Client: The target is the chemotaxis protein CheW from Paenibacillus: MTVVNQEQFVEIGIAGERYAFRIQDIREIIKMQQITEIPNSKPYLLGVFNLRGTVAPAVSLRKRFGLPEIPFTNSSRIVIVNDGDAMVGLIVDQVYQVTSFREIQPPPERIGGLENRYVAGIGKTGDGLVSLLKLERIMYDDIIHR

The starting minibinder is: SLLDALRGNLFILQAMNDEELEEAYEAFKEFMRRRGLEGKVEEYWKIYREGAEKVEKGEFFNPKYEEPFKVFKEFMREFGRERARR

Modelled complex:
Amino acid sequence: MTVVNQEQFVEIGIAGERYAFRIQDIREIIKMQQITEIPNSKPYLLGVFNLRGTVAPAVSLRKRFGLPEIPFTNSSRIVIVNDGDAMVGLIVDQVYQVTSFREIQPPPERIGGLENRYVAGIGKTGDGLVSLLKLERIMYDDIIHR
Amino acid sequence: SLLDALRGNLFILQAMNDEELEEAYEAFKEFMRRRGLEGKVEEYWKIYREGAEKVEKGEFFNPKYEEPFKVFKEFMREFGRERARR
């Protein structure tokens, strides 16, 4: 009955809540880098950083989700994802593990103040629920809001 | 795929700072002790550290290490769950 060979996810933490991205959407995971601020940028765009000679934008997922920003900690990480032809760094509070989910449910109408348009589904674990994120909605939702 | 999961776990290991690595190594020693594999701790840990360096560089992932990487997958799942509970 259970589906075999489930898709793999990287589980992350933001403000004590558990989220996940499909591993195929992730290019790499790195430690925090020095971020150079860009004047007059959107609040969730903290600036740019150098990824082995390539300049990439740093997006705070806390700010993207409308949450208060906190100082970075030793657990903070940058998850590098592709945005078309470019790379984008998504700053998260923690990275926990690679996992898969035997059961994925449709998202509820709201998840902790986050509208379900960012969420592809809810993965169940023995330790609780994990919100599975849609990268494209996080990156481009401003257009859809209009 | 299994290779995608291993790459992901190696990325997580590579991104750990010294304090996290020490914590992970201590947890790995206990994990291996429970499995009766104490004698392989240093051998397997070296394989994981070298693998983490290689994935950072985009280099080849060697399937000859099938048993150590099966152990790695199980360990990283347990370790990540413990950290998520904190």
């Amino acid at each position: 009955m259970t589906v075999v060979n489930q898709e793999q996810f990287v589980e992350i933490g933001i403000a004590g809540e558990r989220y996940a991205f499909r591993i195929q959407d992730i290019r790499e995971i790195i430690k925090m880098q020095q971020i150079t601020e860009i004047p007059n940028s959107k609040p969730y765009l903290l600036g740019v950083f150098n990824l082995r000679g390539t300049v990439a934008p740093a997006v705070s997922l806390r700010k993207r989700f409308g949450l208060p920003e906190i100082p970075f900690t030793n657990s903070s990480r940058i998850v590098i994802v592709n945005d078309g032809d470019a790379m984008v760094g998504l700053i998260v509070d923690q990275v926990y593990q690679v996992t898969s989910f035997r059961e994925i449910q449709p998202p509820p109408e709201r998840i902790g103040g986050l509208e379900n348009r960012y969420v592809a589904g809810i993965g169940k674990t023995g330790d609780g629920l994990v919100s599975l994120l849609k990268l494209e909605r996080i990156m481009y939702d401003d257009i859809i809001h209009r | 795929s299994l290779l995608d999961a291993l790459r992901g776990n190696l990325f997580i290991l590579q991104a750990m700072n010294d304090e996290e690595l020490e914590e992970a190594y201590e947890a790995f020693k206990e994990f291996m002790r429970r499995r009766g594999l104490e004698g392989k701790v240093e051998e397997y840990w070296k394989i994981y550290r070298e693998g983490a360096e290689k994935v950072e560089k985009g280099e080849f992932f060697n399937p000859k290490y099938e048993e150590p990487f099966k152990v790695f997958k199980e360990f990283m799942r347990e370790f990540g769950r413990e950290r998520a509970r904190r």

Consultant: All structures and effects of substitutions discussed here are computed predictions, not measurements.

Client: How does N9Y with E20L change affinity for the target?

Consultant: It is predicted to lower it sharply. In the starting design, binder Asn9 rests against target Val98, and binder Glu20 forms a salt bridge with target Arg77. The mutant has no reliable placement on CheW. Leucine cannot keep the charge pair, and tyrosine may crowd its neighbours, but their effects cannot be separated here. The starting design remains the parent, the best so far, on which the next mutant is built.

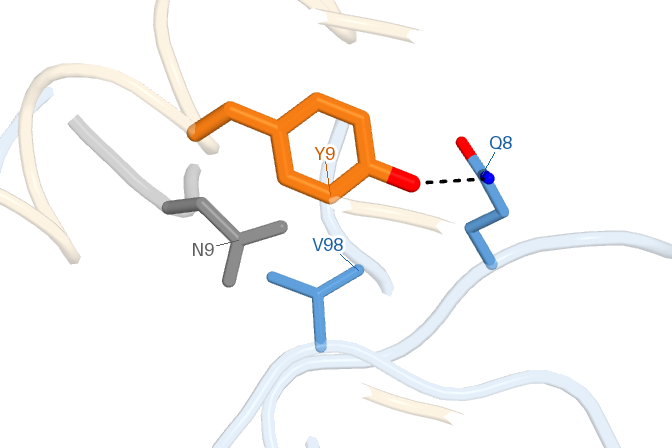
Binder substitution N9Y beside target Gln8 and Val98, with the old side chain in gray, the new one in orange and target residues in blue. The close-ups each come from a single predicted structure, whose polar contacts are dashed; the text goes by what most predictions agree on, which may be fewer bonds.

Client: Relative to the parent, would G8L be expected to raise or lower binding?

Consultant: Raise it, most likely, and by a lot. Gly8, in the binder's first helix, only grazes target Ile23 and Val98. Leucine settles against target Val10, Ile23 and Ile26, probably covering a hydrophobic patch that glycine leaves bare. Binder Asn9 and Arg83 gain hydrogen bonds to the backbone of target Val98 and Tyr96, respectively, although binder Asp4, Ala5 and Ala15 give up some packing. G8L is carried forward.

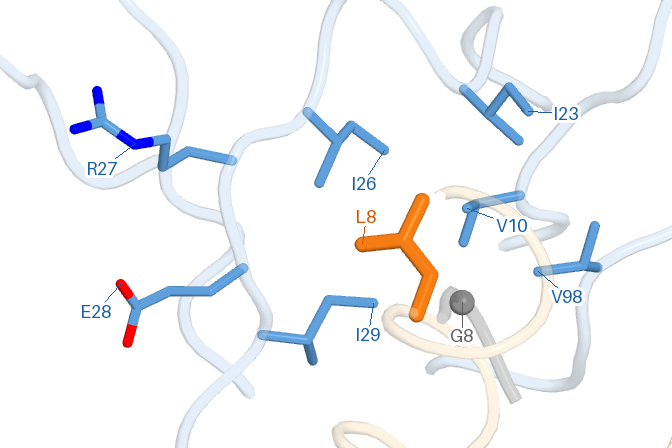
Binder substitution G8L among target residues including Val10, Ile23 and Ile26.

Client: If we introduce D4G and A5G, should we expect the binder to improve?

Consultant: No, expect a decline. Both binder positions skim target Ile23 before and after, with position 5 also near target Gln8 and Val98. Binder Arg81 even gains contact with target Asp127, so the contacts do not explain the loss. Adjacent glycines may make the first helix too flexible. The parent stays.

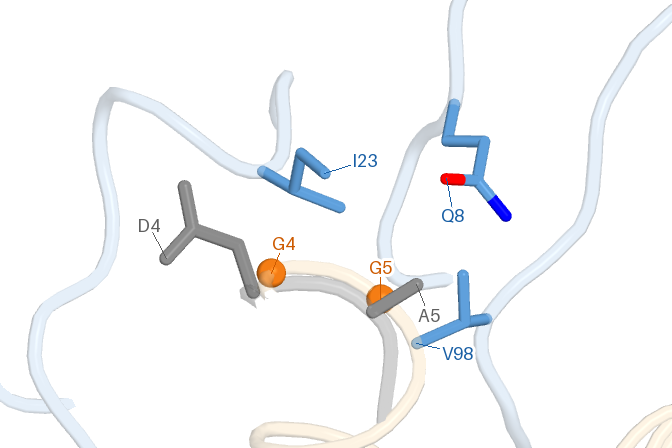
Binder substitutions D4G and A5G near target Gln8, Ile23 and Val98.

Client: What do R77F and R85K in the binder do to affinity?

Consultant: They are predicted to leave it about the same. The binder's own Arg77, in its fourth helix, lies at the fringe of target Gln97 and Thr99, and phenylalanine makes firmer contact with that threonine, to no evident benefit. At binder position 85, lysine meets target Asp127 as arginine does and keeps the positive charge. Neither is retained.

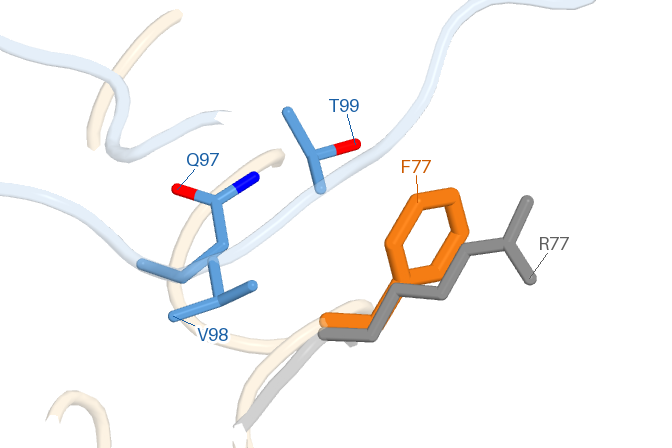
Binder substitution R77F beside target Gln97, Val98 and Thr99.

Client: Would S1Q with E20S be expected to raise or lower binding?

Consultant: Lower it, most likely, and steeply. Binder Ser1 hardly reaches target Gln8 and Ile23, whereas binder Glu20, in the second helix, pairs with target Arg77. The mutant finds no convincing bound position. Loss of the salt bridge is the likelier cause, though this pair does not isolate it. The parent is unchanged.

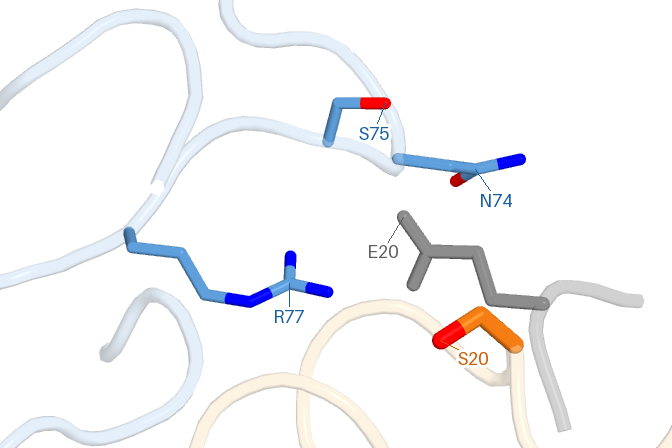
Binder substitution E20S, overlaid on the parent's pose, with target Asn74, Ser75 and Arg77.

Client: Should we expect an improvement from A15K and R85N?

Consultant: No, expect a large decline. Binder Ala15 nestles against target Ile30 and Arg77, with a backbone hydrogen bond to the latter, while binder Arg85 lies against target Asp127. The mutant cannot be placed with confidence. Lysine may be too long for alanine's space and be repelled by the target arginine, while asparagine removes a positive charge near the aspartate. Either could matter, and both are dropped.

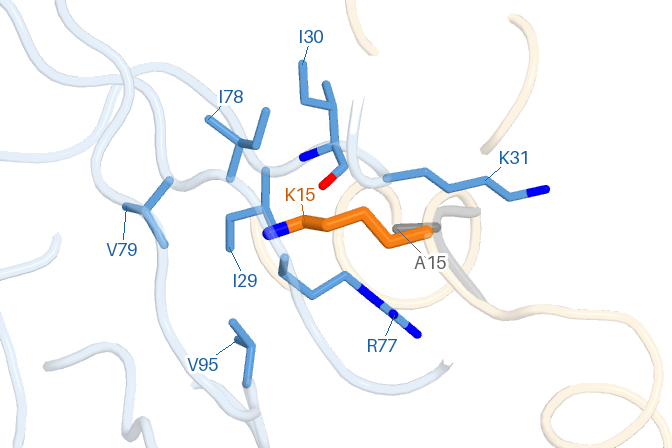
Binder substitution A15K, overlaid on the parent's pose, among target residues including Ile29, Ile30 and Arg77.

Client: How do F11W and A84I change affinity?

Consultant: They are predicted to lower it. Tryptophan at binder position 11 keeps phenylalanine's contacts with target Glu28 and Ile29. Isoleucine at 84 keeps alanine's with target Arg18 and Tyr96 and adds Gln97. However, binder Asn9 and Arg83 lose their hydrogen bonds to the target backbone, and Arg83 no longer leans on target Tyr96. Extra bulk at either site may nudge the helices out of place. The parent stays.

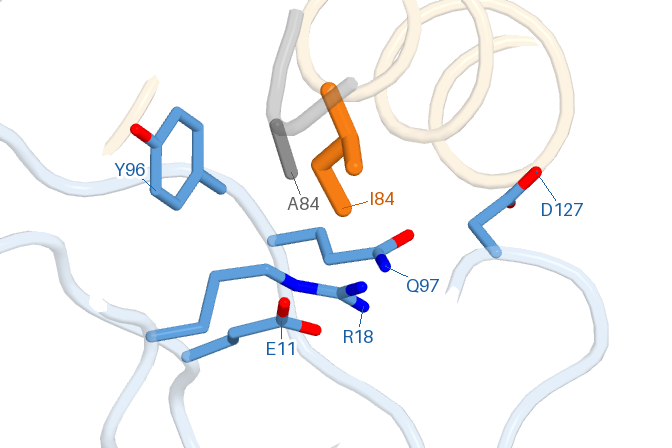
Binder substitution A84I with target residues including Arg18, Tyr96 and Gln97.

Client: Relative to the parent, would L2E raise or lower binding?

Consultant: The prediction is that it raises it. Binder Leu2 has no lasting partner on the target, but glutamate forms a hydrogen bond with target Gln8. A polar side chain plausibly suits that loop residue, and a negative charge near the start of a helix often stabilizes it. L2E joins G8L in the parent.

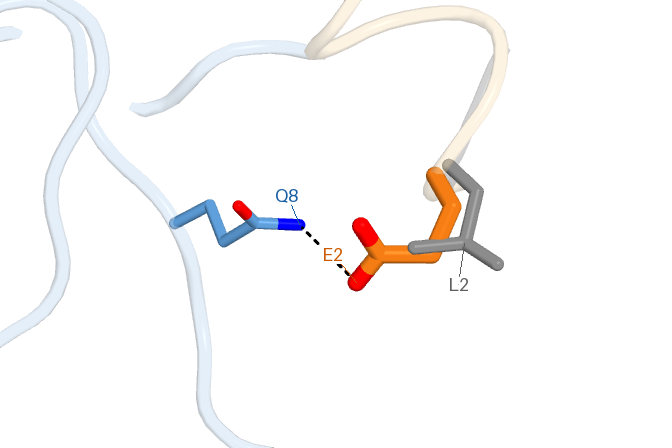
Binder substitution L2E beside target Gln8.

Client: If we introduce E20N, should the binder improve?

Consultant: No, expect a severe decline. Binder Glu20 hydrogen-bonds to target Ser75 as well as pairing with target Arg77, and with asparagine no dependable complex emerges. Because this substitution stands alone, it points directly to position 20. Asparagine is polar but shorter and neutral, so the site probably needs glutamate's charge, reach or both. Glu20 stays.

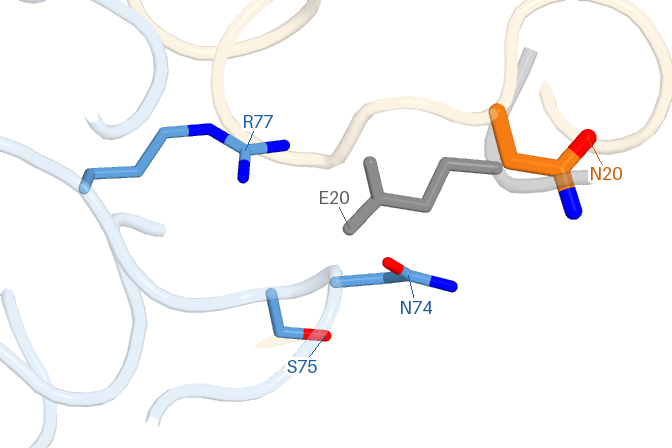
Binder substitution E20N, overlaid on the parent's pose, with target Asn74, Ser75 and Arg77.

Client: What does A5W do to affinity?

Consultant: It lowers the predicted affinity. Binder Ala5 only brushes the target, while tryptophan presses against target Gln8 and Val98. Binder Asp4, Arg7 and Ala84 also gain contacts. In exchange, binder Leu8 loses target Val10, binder Asn9 loses its hydrogen bond to target Val98, and binder Ala15 loses packing against target Arg77. The large ring seems to disturb more valuable interactions than it creates, and it is not kept.

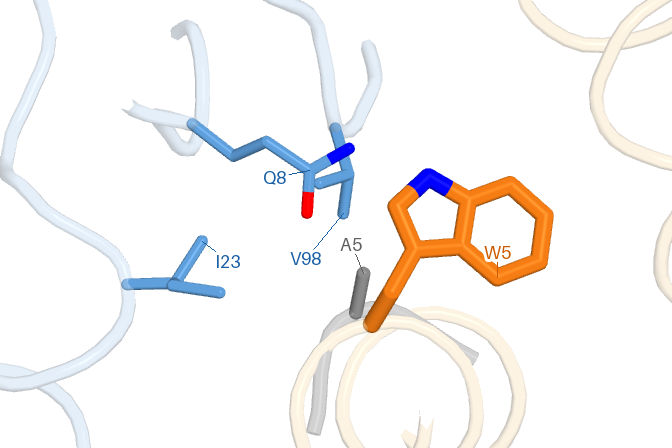
Binder substitution A5W near target Gln8, Ile23 and Val98.

Client: Would R81K be expected to raise or lower binding?

Consultant: Neither; modelled binding stays about the same. Binder Arg81 is only loosely in touch with target Gln97, Thr125 and Asp127, and lysine just with Gln97, so this looks like a mild swap at the rim. The hydrogen bond from binder Asn17 to the backbone of target Asn74 disappears without apparent cost. The parent keeps arginine.

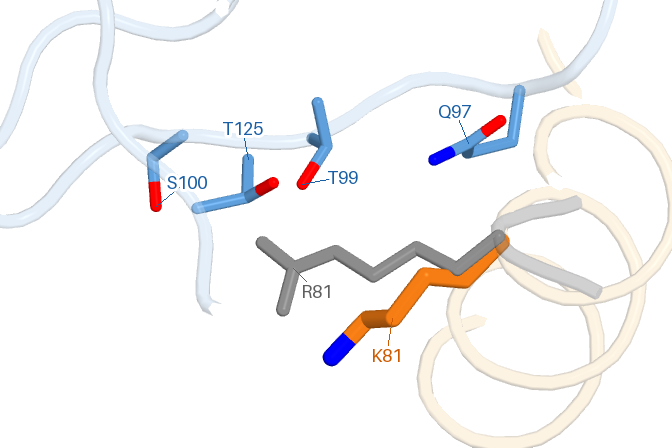
Binder substitution R81K near target Gln97, Thr99, Ser100 and Thr125.

Client: Should we expect F11Y with I12V to improve the binder?

Consultant: No, expect no meaningful change. Binder Phe11 rests on target Glu28; tyrosine adds a hydrogen bond to it and contact with target Ile29. Binder Ile12 fits against target Ile29, Val95, Tyr96 and Gln97, a surface the shorter valine scarcely reaches. The binder's Asn17 hydrogen bond is lost again. Gain and loss may cancel, or neither may matter much. Neither substitution is carried forward.

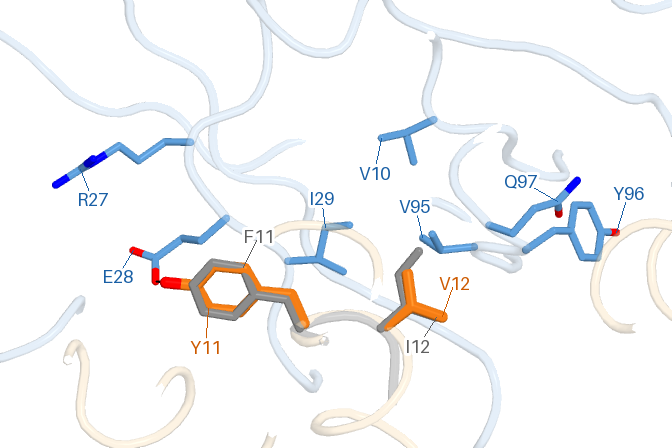
Binder substitutions F11Y and I12V with target residues including Glu28, Ile29, Val95 and Tyr96.

Client: How does N17Y change affinity?

Consultant: It is predicted to lower it greatly. Binder Asn17, in the loop after the first helix, hydrogen-bonds to the backbone of target Asn74, and the mutant has no well-defined binding position. Earlier mutants shed that bond harmlessly, so tyrosine's bulk or an altered loop shape is the more plausible cause. Asn17 stays.

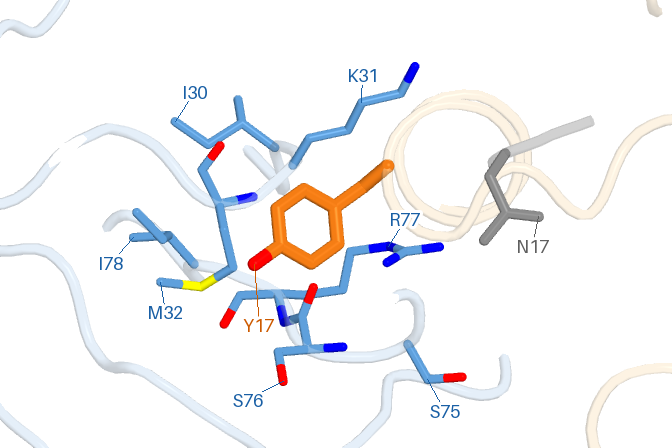
Binder substitution N17Y, overlaid on the parent's pose, near target residues including Lys31, Ser75 and Arg77.

Client: Relative to the parent, would F11L with Q14K raise or lower binding?

Consultant: It is expected to raise it, though the contacts do not explain why. Binder Leu11 only grazes target Arg27, Glu28 and Ile29, where phenylalanine sits firmly against Glu28. Binder position 14 stays at the edge of target Lys31. Binder Ala15 loses packing with target Ile30, and like charges draw close: binder Glu56 to target Glu28, and binder Arg81 to target Arg18. Both substitutions enter the parent, and neither can be credited alone.

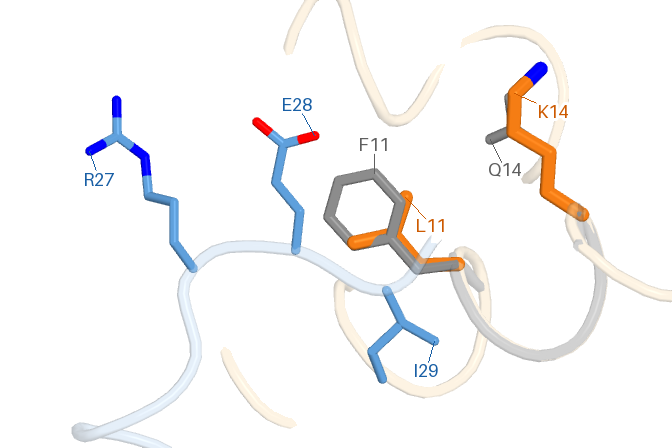
Binder substitutions F11L and Q14K with target Arg27, Glu28 and Ile29.

Client: If we introduce M16D, should we expect an improvement?

Consultant: No, expect a large decline. Binder Met16, in the loop, has only faint contact with target Lys31 and Arg77. An acid might seem suited to those positive neighbours, yet the mutant yields no trustworthy bound arrangement. Methionine may support the binder's own fold in a way aspartate cannot. It stays in the parent.

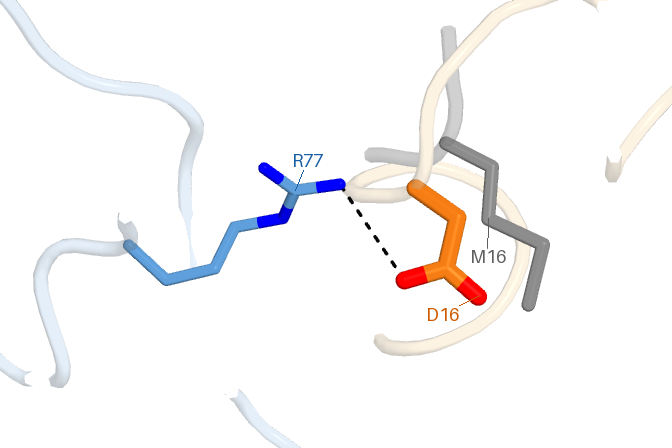
Binder substitution M16D beside target Arg77.

Client: What do E20N and R85E together do to affinity?

Consultant: They lower predicted affinity drastically. In the parent, binder Glu20 engages target Ser75 and Arg77, and binder Arg85 forms a salt bridge with target Asp127. The mutant has the charge for neither pairing, and its placement is uncertain. E20N is already very damaging alone, so the cost of R85E is unknown. Neither is kept.

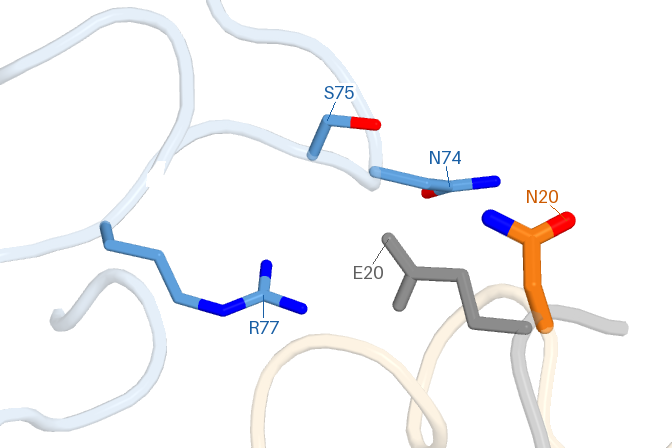
Binder substitution E20N from this mutant, overlaid on the parent's pose, with target Asn74, Ser75 and Arg77.

Client: Which design ranks best overall?

Consultant: The one carrying L2E, G8L, F11L and Q14K, which has a confidently modelled interface and is predicted to bind far better than the start. Its sequence is: SELDALRLNLLILKAMNDEELEEAYEAFKEFMRRRGLEGKVEEYWKIYREGAEKVEKGEFFNPKYEEPFKVFKEFMREFGRERARR

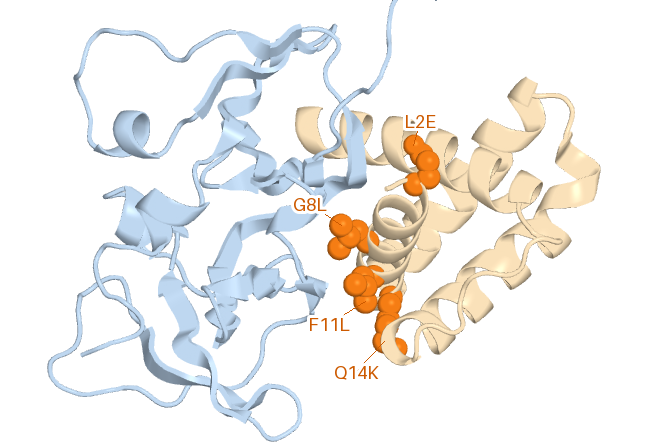
The whole final complex, with the target pale blue, the binder pale orange and side chains that differ from the start as orange spheres.

Client: What does this target want from a binder?

Consultant: The predictions favor a first helix with a hydrophobic face: Leu8 against target Val10 and Ile23, and Ile12 against target Ile29 and Val95, although valine is tolerated there alongside F11Y. They also favor glutamate at binder position 20, facing target Ser75 and Arg77, and at position 2, reaching target Gln8. Binder Leu11 and Lys14 are favored as a pair.

Around that core, binder Asn9 and Arg83 hydrogen-bond to the backbone of the target strand from Val95 to Val98, and binder Arg85 pairs with target Asp127, though no mutant isolates their worth.

The predictions argue against replacing binder Glu20, and against tryptophan at 5, aspartate at 16 or tyrosine at 17. With less certainty, because the substitutions come in pairs, they favor keeping small alanines at binder positions 15 and 84 and avoiding glycines at 4 and 5. Added bulk appears useful where it fills an empty hydrophobic patch, and costly where it displaces hydrogen bonds to the target's backbone.